Shaping a nanobody against a TIGR04076 family protein

The target is a TIGR04076 family protein from Clostridia. Its binding site lies mostly on strands, where hydrophobic side chains sit among charged and polar ones.

The target sequence is: MGRVRITVLHKSFFPELANTYLTDGDAVGPCDLLEEGQVYLYEGDGEKPTGFCPWAWADLFRYVCALAAGADYSPWHKQAGAQLRCCSDGVRPVAFYLERID

The starting nanobody is: QVQLQESGGGLVQAGGSLRLSCAASGSSFLSLRMGWYRQAPGKEREFVAGILTPVLTKYADSVKGRFTISRDNAKNTVYLQMNSLKPEDTAVYYCAVADPNADLKELPLEEKYKYWGQGTQVTVSS

In silico complex, binder last:
């Protein structure tokens, strides 16, 4: 199994949705667990990288495993062995760039 | 093992522009984390710019707004576009490859860089 690098690419936030649907939505902001530019490494062992968000890991796990096993989404994605994904937070999703690195 | 070859250095008048290229080769990595450093005579080597992804870049304050780092992943090549050059930009410029696990905040940390190029001279005349 190959290793997969997970880069925290972009933190989104939809204040109009937070204000409309969440209790105290005006106090809600972008994800406060992860920072853009953080990097995590999946070692090919089935384990969540230390310190990575467990919710995002649940969303990403099957894609990380598929990349580690040799999946290639070109030409849909420009780079072979890579995929853009996000966590499933409805108001403040985080985008991740996933790359097989060996 | 990664081998790096810089090119594009030379002599230019103040206010001018140069574009440096750094081509990577070897039993390599599909996508590299890369940076540019420079060393002027009698000074320590200093960070210039770094790139994790095309949208996650970092610059030294002294070059912000004048220099742009970019990459072509298909060619394993990183570029440094240097505009509005000043005599104080005169230095040997080095490209380097960071640890695959380096994050954005770590790009200015010289100890995170494993492979270094030979350098290309940039001279800015006044």

Numbering runs sequentially along each chain and follows no antibody scheme. The target's site comprises strand residues R5, T7, V8, L9, G37, Q38, V39, L41, E99 and R100, plus loop residues E36 and Q79. Every structure and outcome here is computed, with nothing measured in a lab. Each step applies its swaps to the best design so far, initially the starting nanobody.

What happens with L56I in CDR2 and D103A in CDR3? The pair is predicted to diminish binding. Binder L56 originally rests against target L9, and D103 against target Q38 and V39. The variant has no reliable pose, so its contacts are unknown, though alanine would have less reach than aspartate.

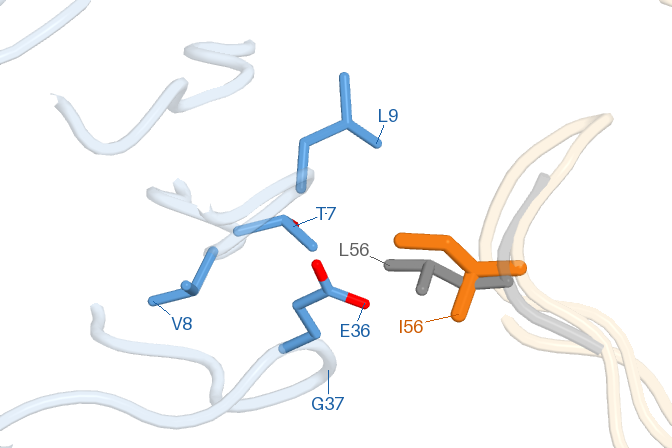
L56I is overlaid on the earlier pose near target L9 and G37, with the old side chain gray, the new one orange and target residues blue. Throughout, dashed lines are the polar contacts of just the one model drawn; a bond that most other predictions lack is treated as absent in the text.

How do L52I and T53V, both in CDR2, fare? Predicted binding diminishes. In the starting design, L52 meets target G37 and T53 meets target L9, but the variant cannot be placed with confidence. Even modest changes in branching or polarity may matter in this loop.

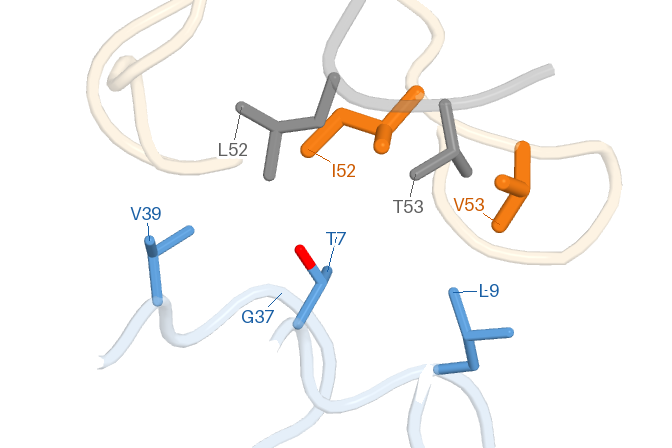
L52I and T53V appear with target T7, L9, G37 and V39.

What about T53P and L56F in the same loop? These too are predicted to diminish binding. Both original residues lean on target L9, and no clear arrangement emerges without them. Proline restricts the backbone and phenylalanine adds bulk, so either could disturb the fit.

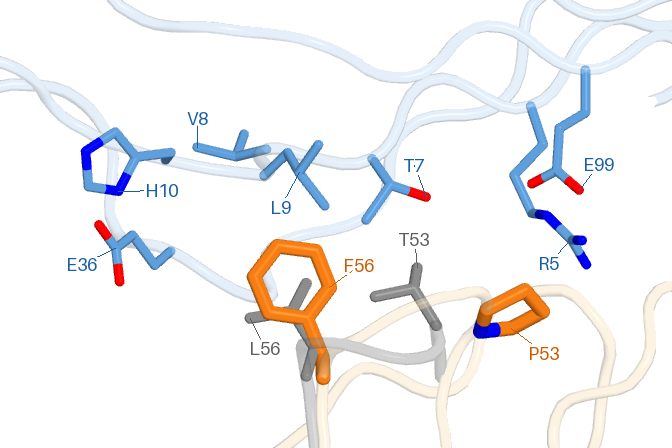
T53P and L56F are overlaid on the earlier pose near target T7 and L9.

Where do F29W in CDR1 and L104R in CDR3 lead? They diminish modelled binding. Binder F29 has no stable contact, whereas L104 nestles against target G37 and hydrogen-bonds to it, backbone to backbone. Charged arginine may suit that spot poorly, but the variant's pose is too uncertain to tell.

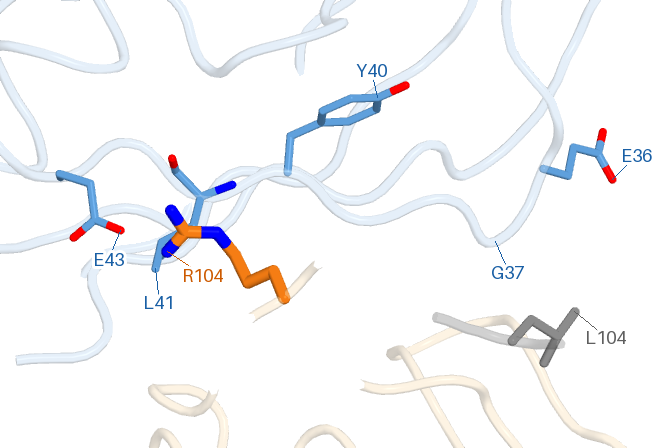
L104R is overlaid on the earlier pose near target E36 and G37.

What follows from R33W in CDR1 and V55M in CDR2? Binding is expected to diminish, so the starting design stays. Binder R33 forms a salt bridge with target E99 and a hydrogen bond with T7, while pressing against the like-charged R5. Binder V55 touches target L9. The replacements give no dependable pose, and either might be too large.

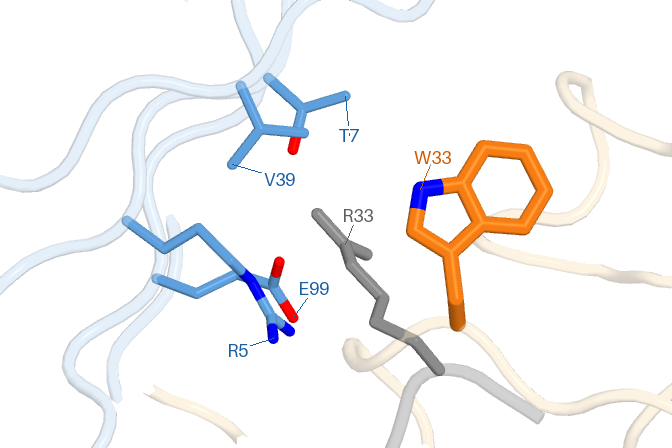
R33W is overlaid on the earlier pose near target R5, T7 and E99.

And if CDR1 takes S31T and R33F? This pair is predicted to boost binding, and both swaps are carried forward. F33 gives up arginine's salt bridge and hydrogen bond and lies against target R5 and V39, plausibly replacing charge repulsion with nonpolar contact. T31 retains serine's backbone hydrogen bond to target R5 and adds hydrogen bonds to Q79 and E99. Target E99 thus still has a partner, though neither swap can be credited alone.

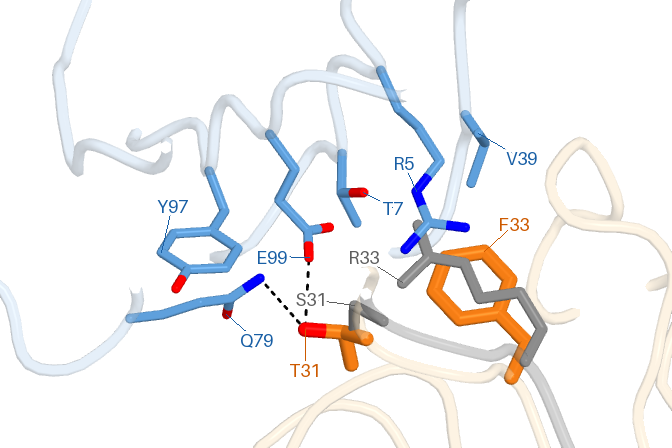
S31T and R33F appear with target R5, V39, Q79 and E99.

What do F33V in CDR1 and L104I in CDR3 do? Predicted binding stays about level, and neither is kept. V33 only grazes target R5, lacking the ring's contact with V39, while I104 preserves leucine's interactions with target G37. A new backbone hydrogen bond between binder L30 and target I101 may offset the loss.

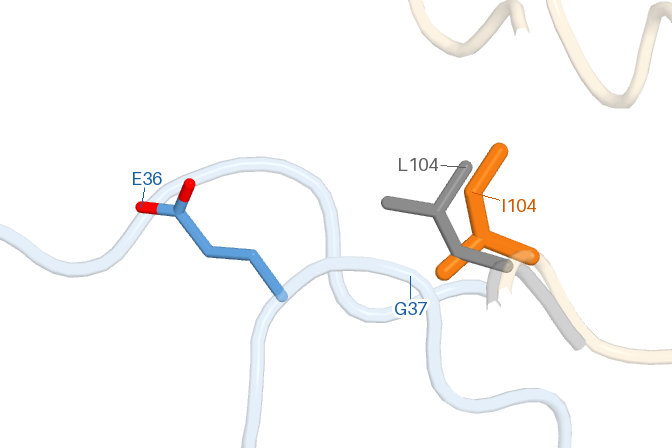
L104I appears beside target E36 and G37.

How does the design respond to T31W in CDR1 and D103W in CDR3? Computed binding diminishes sharply. Beforehand, T31 hydrogen-bonds to target R5, Q79 and E99, and D103 lies along target Q38 and V39. Afterwards the pose is unresolved, suggesting that at least one position lacks room for tryptophan.

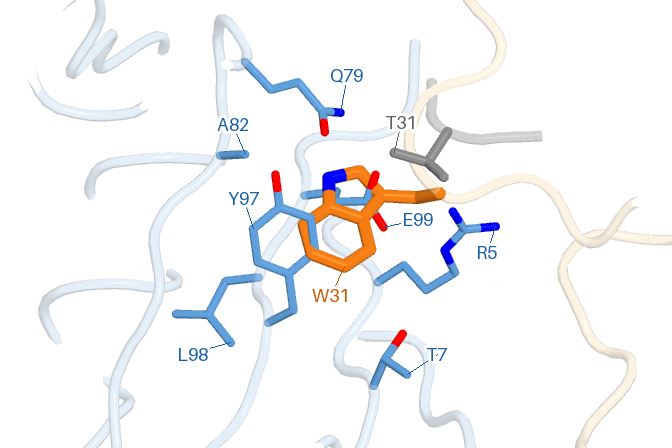
T31W is overlaid on the earlier pose near target R5, Q79 and E99.

What if CDR3 receives P100V and L104I? The swaps are predicted to diminish binding greatly. Binder P100 has a backbone hydrogen bond to target R5, and L104 to target G37, but the variant cannot be reliably positioned. Because L104I is tolerated alongside F33V, suspicion falls on V100, which may alter the loop's shape.

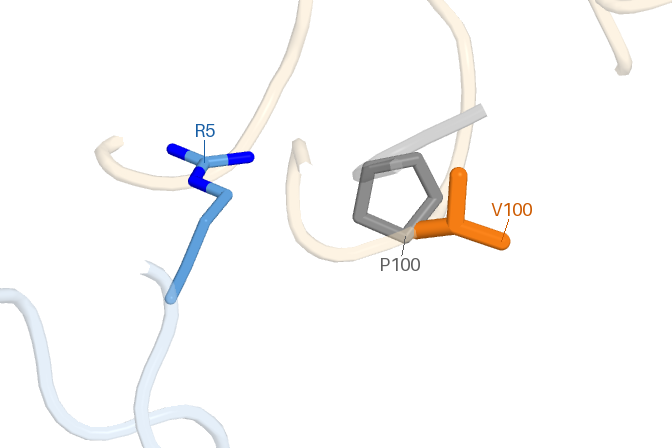
P100V is overlaid on the earlier pose near target R5.

What comes of F33S in CDR1 with D103Y in CDR3? Modelled binding diminishes steeply, and no trustworthy pose remains. Serine removes the ring that covers target R5 and V39, while tyrosine adds a ring where aspartate meets target Q38 and V39. Lost contact, crowding or both could be responsible.

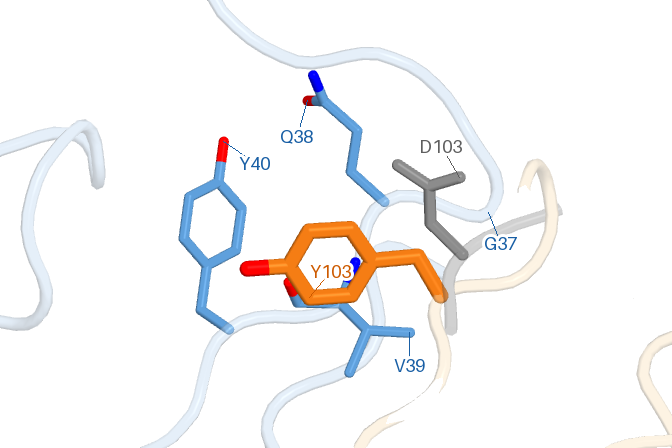
D103Y appears with target G37, Q38, V39 and Y40.

How about F29L in CDR1 and P100A in CDR3? Binding is predicted to be essentially unchanged, and the swaps are left behind. F29 only brushes target Q79, A80 and R100, so L29 loses little by making no lasting contact. A100 keeps the backbone hydrogen bond to target R5, which evidently does not require proline. Meanwhile, binder D103 trades close contact with target V39 for a hydrogen bond to its backbone.

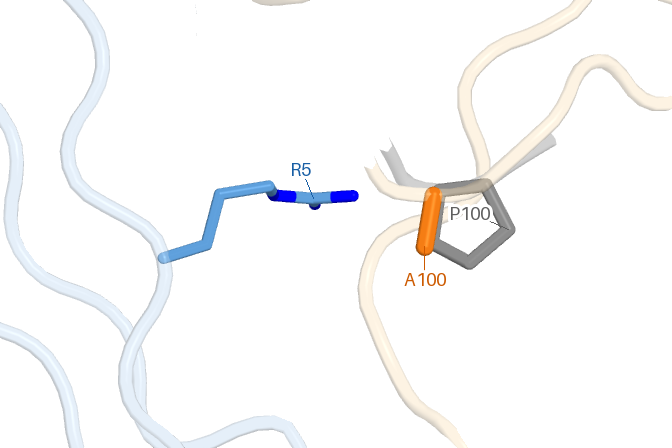
P100A appears beside target R5.

What is the effect of P100D and L104G in CDR3? They are expected to diminish binding severely. The original residues hold target R5 and G37 through backbone hydrogen bonds, and the variant has no settled pose. Glycine removes leucine's side chain and adds flexibility, so losing proline as well may leave the loop too loose.

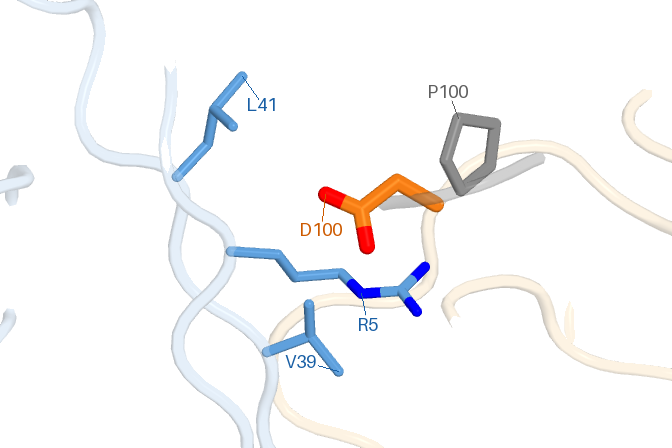
P100D is overlaid on the earlier pose near target R5, V39 and L41.

Where do M34F in CDR1 and N101D in CDR3 take the design? They boost predicted binding and join the best design so far. Neither residue at binder position 34 steadily touches the target, and D101 merely skims target V39, whereas N101 rests on target L41.

Elsewhere, binder L30 gains contact with target Q79, and T31 meets target I101 while losing its hydrogen bond to Q79. Binder D103 exchanges close contact with target V39 for a hydrogen bond to its backbone. The interface may settle differently, but these contacts do not clearly explain the gain.

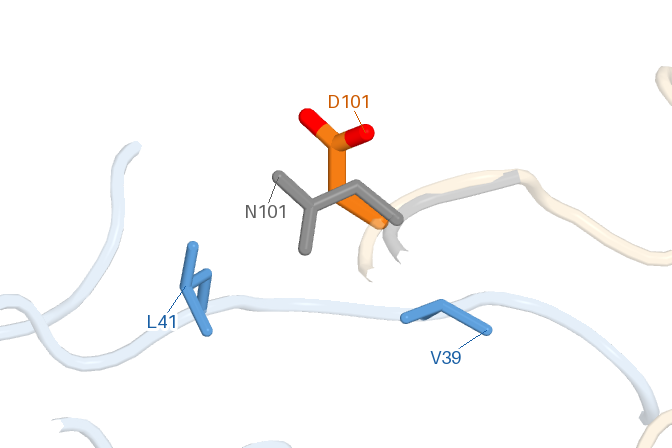
N101D appears with target V39 and L41.

What happens with L30N in CDR1 and L104N in CDR3? Predicted binding diminishes by a wide margin. The leucines sit against target Q79 and G37 respectively, while the variant's placement is uncertain. Since isoleucine preserves the contacts at 104, a preference for hydrophobic side chains there is one possible reason.

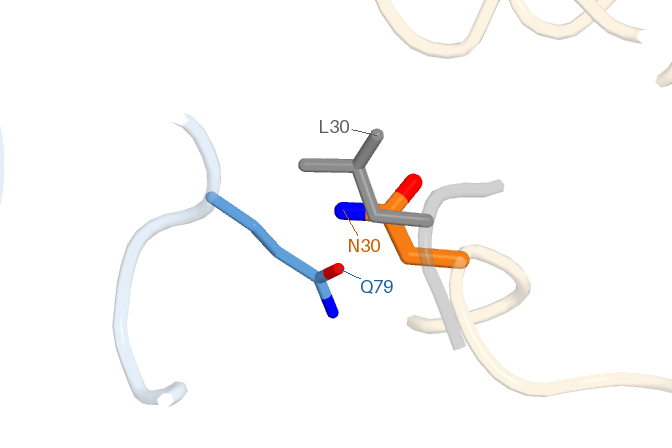
L30N is overlaid on the earlier pose near target Q79.

How do D101L and D103E in CDR3 turn out? Together they are predicted to boost binding, and both are kept. Where D101 scarcely reaches target V39, L101 settles against target L41, a natural hydrophobic pairing. E103 maintains aspartate's contact with target Q38 and its hydrogen bond to the V39 backbone, and now also lies against V39, probably helped by its extra length. Binder V55 gains contact with target L9 too.

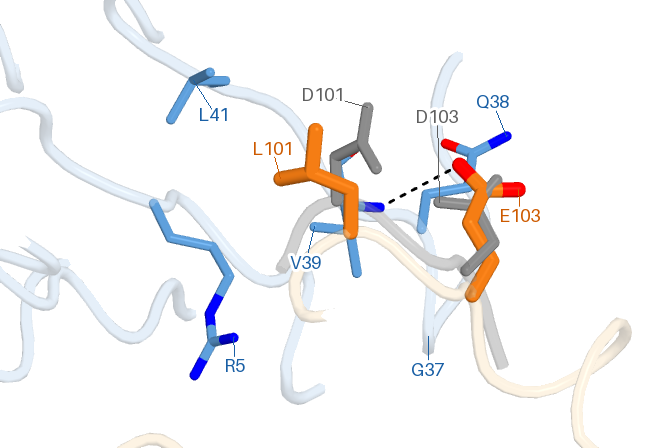
D101L and D103E appear with target Q38, V39 and L41.

What about S28N and L30S in CDR1? Computed binding gets a boost, making this the best design so far. Binder position 28 has no persistent contact before or after, and S30 touches target Q79 as leucine does. The contacts leave this improvement unexplained.

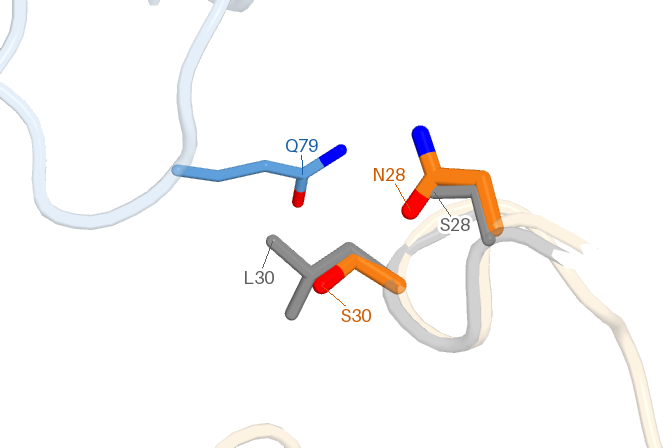
S28N and L30S appear with target Q79.

What results from L56W in CDR2 and E103W in CDR3? Binding is predicted to diminish heavily. L56 fits against target L9 and G37, and E103 engages target Q38 and V39, but the variant yields no credible pose. Large rings may crowd these positions, and tryptophan cannot accept a hydrogen bond as glutamate does.

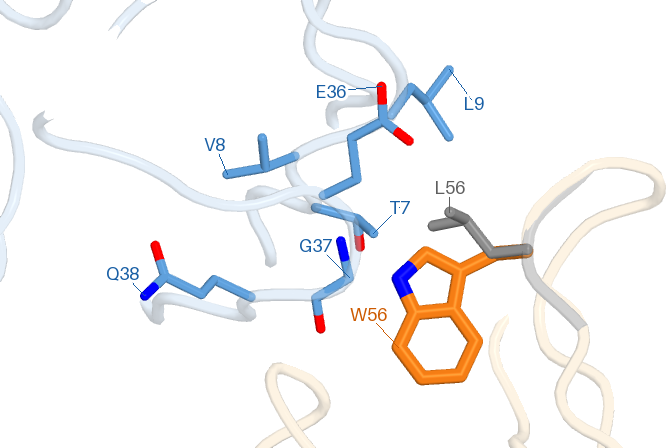
L56W is overlaid on the earlier pose near target L9, G37 and Q38.

How does F33V in CDR1 fare alongside V55F in CDR2? The combination diminishes modelled binding. F55 lies against target L9 and H10, where valine by now only brushes L9, and binder L52 gains contact with target V39. However, V33 barely reaches target R5 and loses V39, while binder L56 leaves target G37. The losses seem to outweigh the gains, although F33V is tolerated in its earlier pairing and cannot take the blame alone.

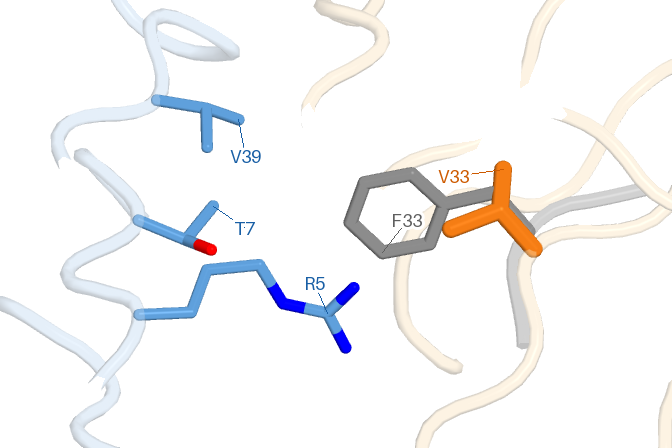
F33V appears with target R5, T7 and V39.

What do L56F in CDR2 and P100T in CDR3 bring? Expected binding is greatly diminished. Before the swaps, L56 contacts target L9 and G37, and P100 has its backbone hydrogen bond to target R5. Afterwards no pose is convincing. An aromatic ring at 56 and a side chain branched near the backbone at 100 both echo earlier setbacks, so either may contribute.

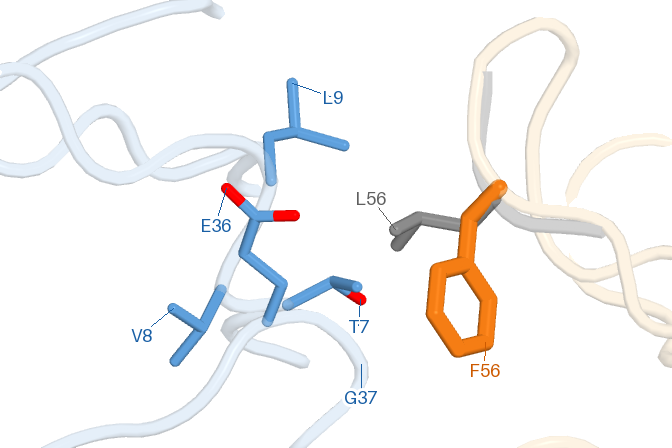
L56F is overlaid on the earlier pose near target L9 and G37.

The best design overall carries S28N, L30S, S31T, R33F, M34F, N101L and D103E. It is predicted to bind far better than the starting nanobody, with a confidently modelled interface.

Its sequence is: QVQLQESGGGLVQAGGSLRLSCAASGSNFSTLFFGWYRQAPGKEREFVAGILTPVLTKYADSVKGRFTISRDNAKNTVYLQMNSLKPEDTAVYYCAVADPLAELKELPLEEKYKYWGQGTQVTVSS

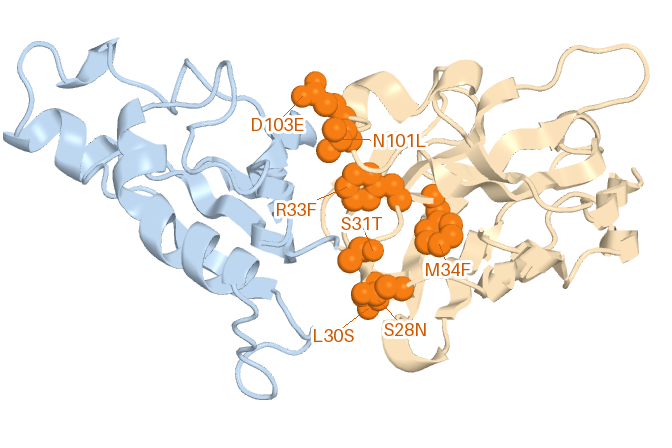
The whole final complex shows the target in pale blue and the binder in pale orange, with side chains that differ from the start as orange spheres.

What, then, does this target want from a binder? Because the swaps come in pairs, preferences at single positions are inferences. In CDR1, the predictions favor threonine at 31, with a backbone hydrogen bond to target R5, together with phenylalanine at 33 against target R5 and V39. A small serine at 30 suffices to meet target Q79. In CDR2, they favor keeping the moderately sized L52, T53 and L56 over target L9 and G37.

In CDR3, the predictions favor proline or alanine at 100 for the backbone hydrogen bond to target R5, and leucine at 101 against target L41. They also favor glutamate at 103 along target Q38 and V39, and an aliphatic side chain such as leucine at 104, where the backbone pairs with target G37. They weigh against designs with tryptophan at 31 or 33, aromatic rings at 56 or 103, valine, threonine or aspartate at 100, and glycine or a polar or charged side chain at 104.